Engineer: The target is an RNA helicase from Bacillota: MDNENLLNSIYQNIAMVLETIPEIRKITTDCDFKALIISQEEEYQNLSDSVKDTITSNGDSTEELNDLLKTYSEWITKLKAMSDKNVSHLSEMCIQGYTMGMIKAIQKNHFYCDASKEAKHFGDKLISLHEKSIQDLKKYL

The starting binder is a nanobody: QLQLVESGGGLVQAGGSMRLSCAASRNIRGLLLGWHRQAPGKQRELVAKIFIEFASYADSVKGRFTISRDNTKNTVYLQMNSLKVEDTAVYYCAATNPVEEETYWGQGTQVTVSS

Modelled complex:
């Protein structure tokens, strides 16, 4: 239960990144920033694949699907409302998203205290990846 | 402007399996994707929906049907197992932009389950 719930929460966290980052990549014309975004996407995809290989059962709930829809819709609406999509503003959007994901990953790692060491290790990897992704984006602010 | 094209329908015996496919004319990332069906004389009903990798099912198909997507092929699938005569319907692919709340529909594909 805790193990399954933690792994699914980690996978969900990564899946949101992989659904949203291509929208940023399509918008930016800065080559260095685009290269960074592509590199981050690859790291998240690799972690996603590793977590998916470990999951034995999926979340299957209308409430979870609706929560993801709401989060995605709010984020995309903010992106569309942005009047100037320069690198600084796009970097700020990415940092805000990664920060929210990192906070949730930390909270889930603590909440599911009976999860296996392997699942908690994936949680730590996700937290670290969010931290690194945020750090690498700061120079574009 | 988004076009959806279903394929894979046809005749199948009760207890059999069938996979429906729906090819989208554009990127399906960020869309709520689904399958609906309409039996003769009945209202169109939701069968399954998927956002990202997370799915929800009507009670009547839960455990027998599986929805999935492939972003690289811009395609959504419905795997139908343990088919029953009551599953006979026209199956429609749907895609909804959750920001705009606009829904696009395919033309439908007939699924007929014979006893």

Where do they meet?

Analyst: On a mostly helical surface. Target L65, L68, L69 and Y72 form a hydrophobic patch, with acidic E19 and loop residue D60 nearby. Numbering is sequential along each chain, not an antibody scheme. Every structure and binding effect here is computed, not measured.

Engineer: Binder K49, in CDR2, rests against target L65. Is binding impaired by K49N?

Analyst: No, it's predicted to be preserved. Asparagine only grazes L65, suggesting that contact matters little. The parent sequence, our best so far, stays unchanged.

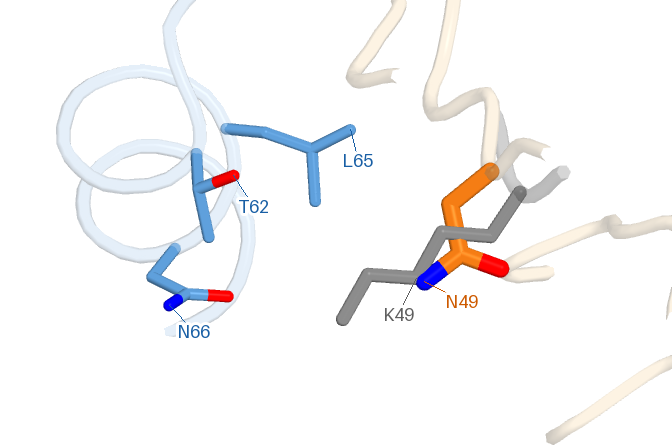
K49N near target T62, L65 and N66, with the old side chain gray, the new orange and target residues blue. Throughout, dashed lines are the polar contacts of just the one model drawn; the text goes by what most predictions agree on, which may be fewer bonds.

Engineer: Binder F51, in CDR2, touches all four patch residues. Does F51Q bind more tightly or more loosely than the parent sequence?

Analyst: More loosely, by prediction. Glutamine keeps target L69 and hydrogen-bonds to S73, but the pose shifts and CDR1 contacts rearrange. A polar amide probably cannot replace the ring's hydrophobic packing.

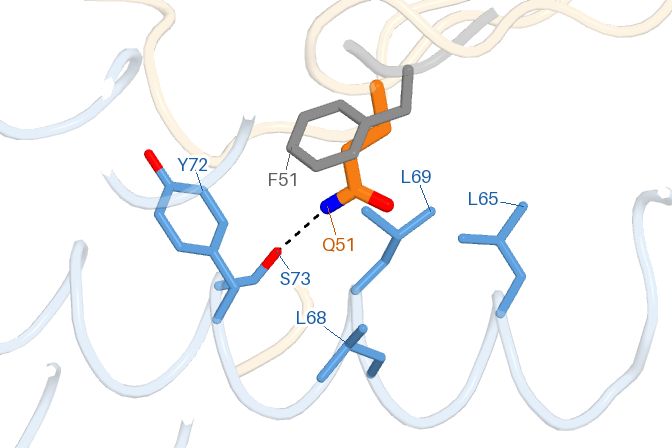
F51Q beside target L65, L68, L69, Y72 and S73.

Engineer: Binder L32, in CDR1, contacts target L69. I only have budget for improvements. Does L32F qualify?

Analyst: It doesn't; predicted binding goes down. Phenylalanine adds target L65, but contacts elsewhere with target D60, I76 and K80 disappear. The extra bulk may disturb how the binder sits.

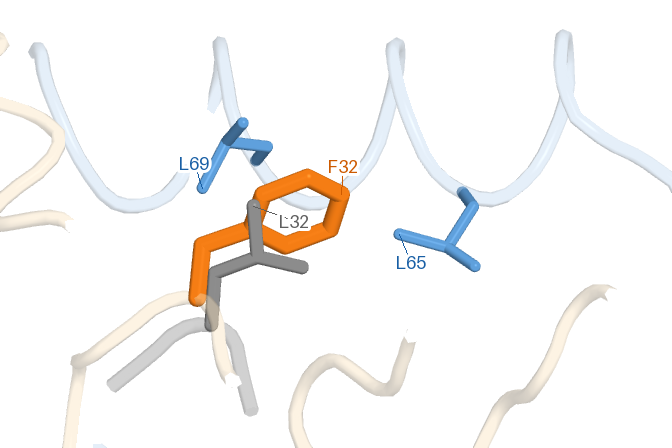
L32F beside target L65 and L69.

Engineer: Binder E101, in CDR3, has no steady target contact. Estimate whether E101K improves, impairs or maintains binding.

Analyst: It improves predicted binding and joins the parent sequence. Lysine has no steady partner either, so direct contacts don't explain the gain. Elsewhere, binder Y57 gains a backbone hydrogen bond and binder K62 a salt bridge, both to target D60.

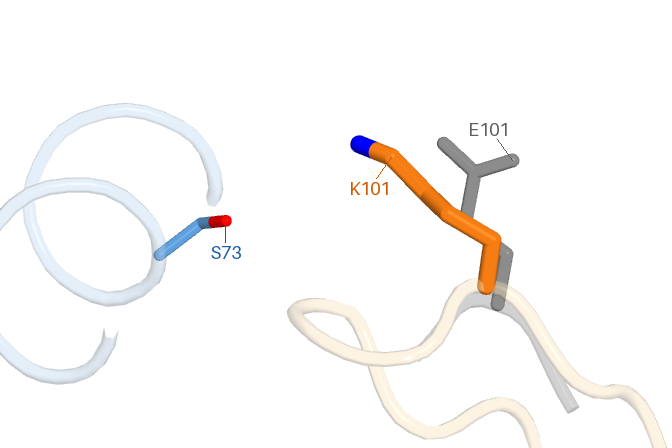
E101K with target S73.

Engineer: Back to binder F51 on the hydrophobic patch. Does F51Y damage the interface?

Analyst: Yes, predicted binding suffers badly, and no reliable pose emerges. Tyrosine adds only a hydroxyl, which may be costly to bury among leucines.

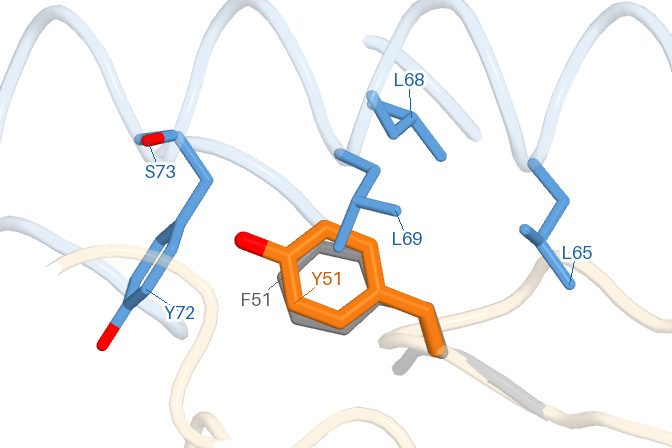
F51Y laid onto the parent pose, near target L65, L68, L69 and Y72.

Engineer: Is binding impaired by F51R, replacing that same ring?

Analyst: Yes, severely in the prediction, with no trustworthy pose. Together with glutamine and tyrosine, this suggests the patch rejects polar groups here.

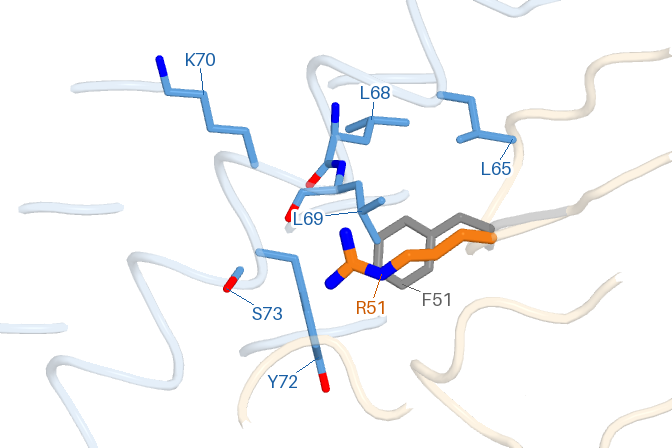
F51R laid onto the parent pose, near target L65, L68, L69 and Y72.

Engineer: Binder P98, in CDR3, lies against target L69 and Y72, its backbone hydrogen-bonded to S73. Does P98R bind more tightly or more loosely?

Analyst: Far more loosely, as modelled, with no dependable placement. A long, charged side chain probably fits poorly where compact proline meets the patch.

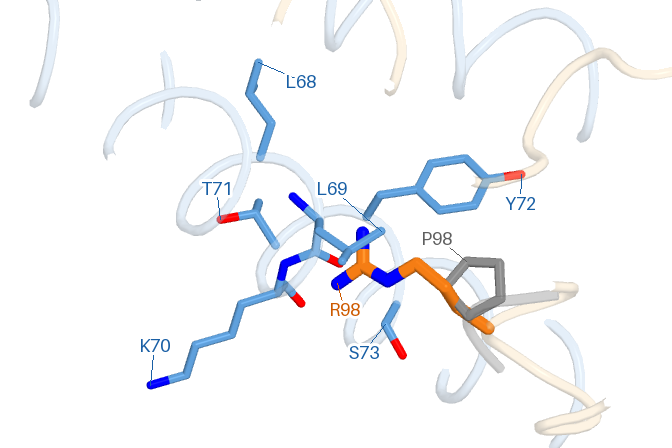
P98R laid onto the parent pose, near target L69, Y72 and S73.

Engineer: Binder S56, in CDR2, touches and hydrogen-bonds to target T62. Does S56V earn a place in my budget?

Analyst: It does; predicted binding goes up, and this candidate becomes the parent sequence. Valine trades T62 for target L65, plausibly extending the hydrophobic interface. Nearby, the backbone of binder A55 switches its hydrogen bond from target S61 to D60.

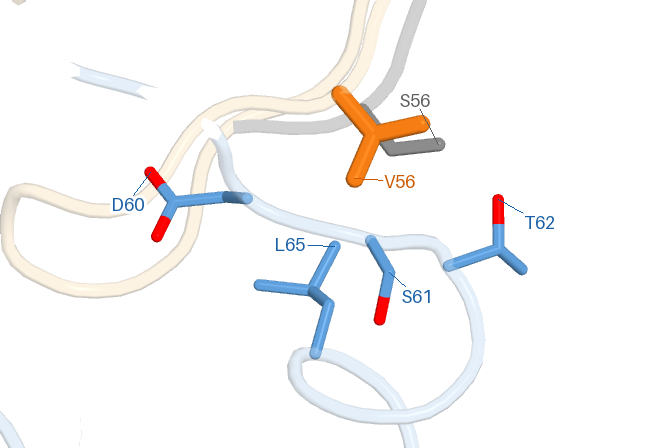
S56V beside target D60, S61, T62 and L65.

Engineer: Binder K49 still touches target L65. Estimate the effect of K49P.

Analyst: It's expected to impair binding greatly, and the pose is unresolved. Since asparagine is tolerated, the likely problem is proline distorting the binder's backbone.

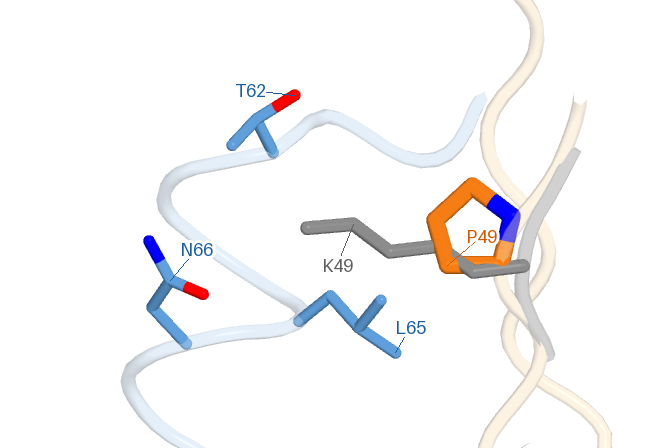
K49P laid onto the parent pose, near target T62, L65 and N66.

Engineer: Binder F54, in CDR2, contacts target Y11, Q12, A15, D60 and L68. Does F54N damage the interface?

Analyst: No, predicted binding holds. Asparagine settles against target E64, L65 and L68, and binder framework R69 gains a salt bridge to target E19, perhaps compensating for the lost ring. Without a clear gain, the parent sequence keeps F54.

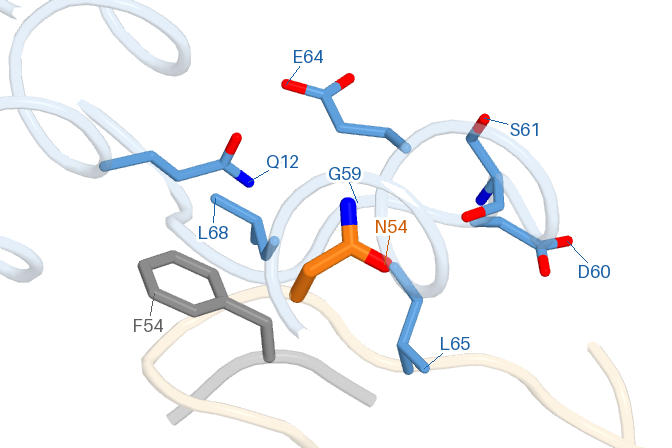
F54N beside target Q12, D60, E64, L65 and L68.

Engineer: Binder P98 meets target L69, Y72 and S73. Is binding impaired by P98Q?

Analyst: Yes, it's predicted to be impaired. Of those partners, glutamine keeps only L69. As with arginine, the loop probably misses proline's rigid, nonpolar ring.

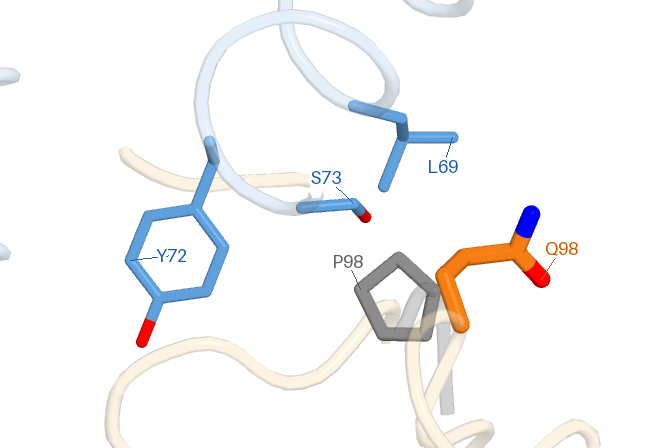
P98Q beside target L69, Y72 and S73.

Engineer: Binder V56 leans on target L65. Is V56T tighter or looser than the parent sequence?

Analyst: Looser, by prediction. Threonine keeps L65 and adds target S61, while binder F54 loses target A15. Threonine is shaped like valine but carries a hydroxyl like serine, so this position seems to prefer a nonpolar side chain.

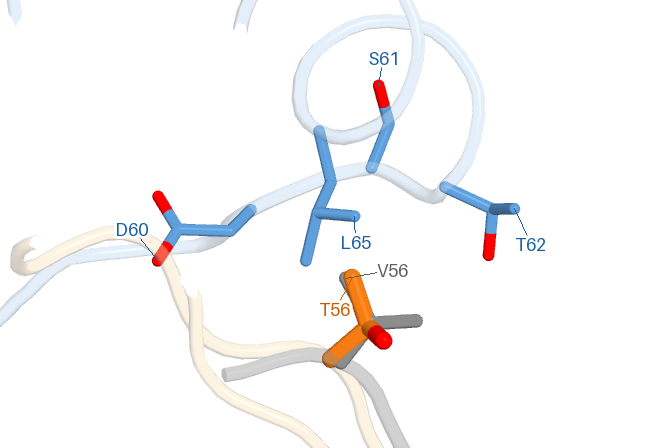
V56T beside target D60, S61, T62 and L65.

Engineer: Binder G30, in CDR1, hydrogen-bonds to target E19 through its backbone. Does G30H qualify as an improvement?

Analyst: It qualifies; computed binding rises, and the substitution enters the parent sequence. Histidine hydrogen-bonds to target E19, E23 and Y72 and presses against E19 and Y72. It probably fills space that glycine leaves empty, linking the acidic residues to the patch's edge.

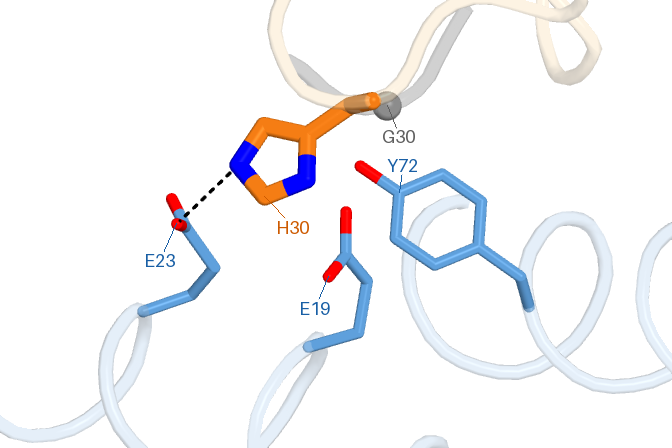
G30H beside target E19, E23 and Y72.

Engineer: Binder I52, in CDR2, sits against target E19. Estimate what I52R does.

Analyst: It's expected to impair binding heavily. Arginine forms a salt bridge with E19 and reaches target A15, but binder R29 loses its own bridge to E19. Binder H30 also loses its packing against E19, and binder F51 against target L65. Arginine may be competing for an already occupied partner.

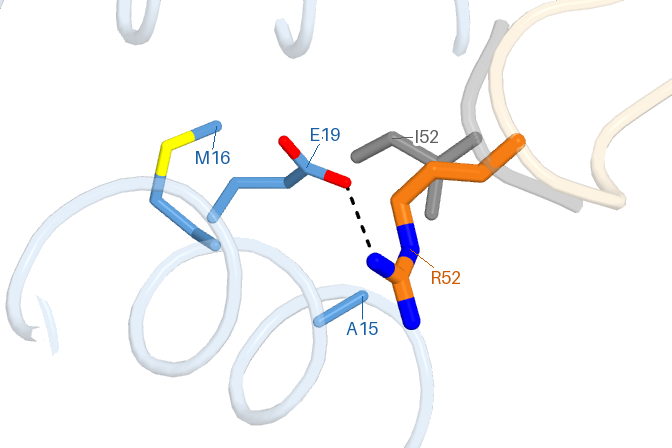
I52R beside target A15, M16 and E19.

Engineer: Does I52K, at that same contact with target E19, damage the interface?

Analyst: Yes, predicted binding suffers greatly. Lysine also forms the salt bridge, but binder H30 and F51 lose the same packing, and binder R29 loses its hydrogen bond to the backbone of target L18. Both long cations seem to disrupt more than they add.

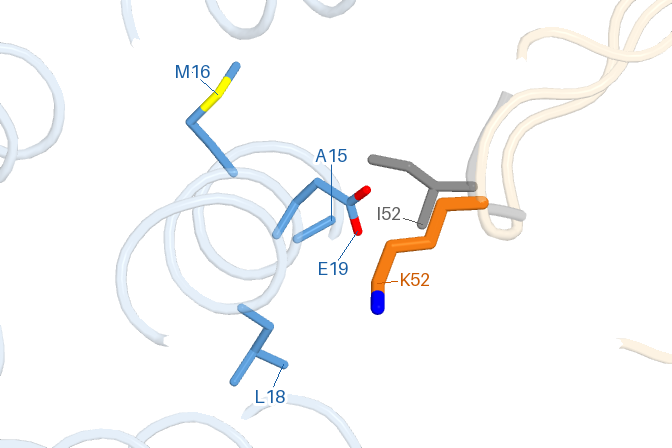
I52K beside target A15, M16, L18 and E19.

Engineer: Which candidate is best overall?

Analyst: The one carrying G30H, S56V and E101K, predicted to bind far better than the start, with a confidently modelled interface: QLQLVESGGGLVQAGGSMRLSCAASRNIRHLLLGWHRQAPGKQRELVAKIFIEFAVYADSVKGRFTISRDNTKNTVYLQMNSLKVEDTAVYYCAATNPVEKETYWGQGTQVTVSS

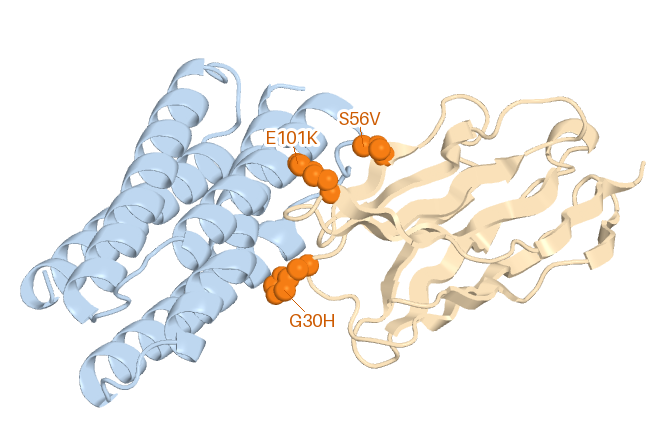
The final complex, with the target pale blue, the binder pale orange and the substituted side chains as orange spheres.

Engineer: What does this target want from a binder?

Analyst: The predictions favor nonpolar side chains on the target's hydrophobic patch: phenylalanine at binder position 51, proline at 98, leucine at 32 and valine at 56. Beside that core, they favor histidine at binder 30, hydrogen-bonding to target E19, E23 and Y72, and uncharged isoleucine at binder 52. Salt bridges surround it, from binder R29, K62 and E100 to target E19, D60 and K80 respectively. Lysine is favored over glutamate at binder 101 despite making no steady contact, and binder positions 49 and 54 each tolerate asparagine.

On the binder, the predictions argue against polar groups at 51, 56 and 98, extra bulk at 32 and proline at 49. They also disfavor long positive side chains at 52, where a new salt bridge comes with the loss of neighboring contacts.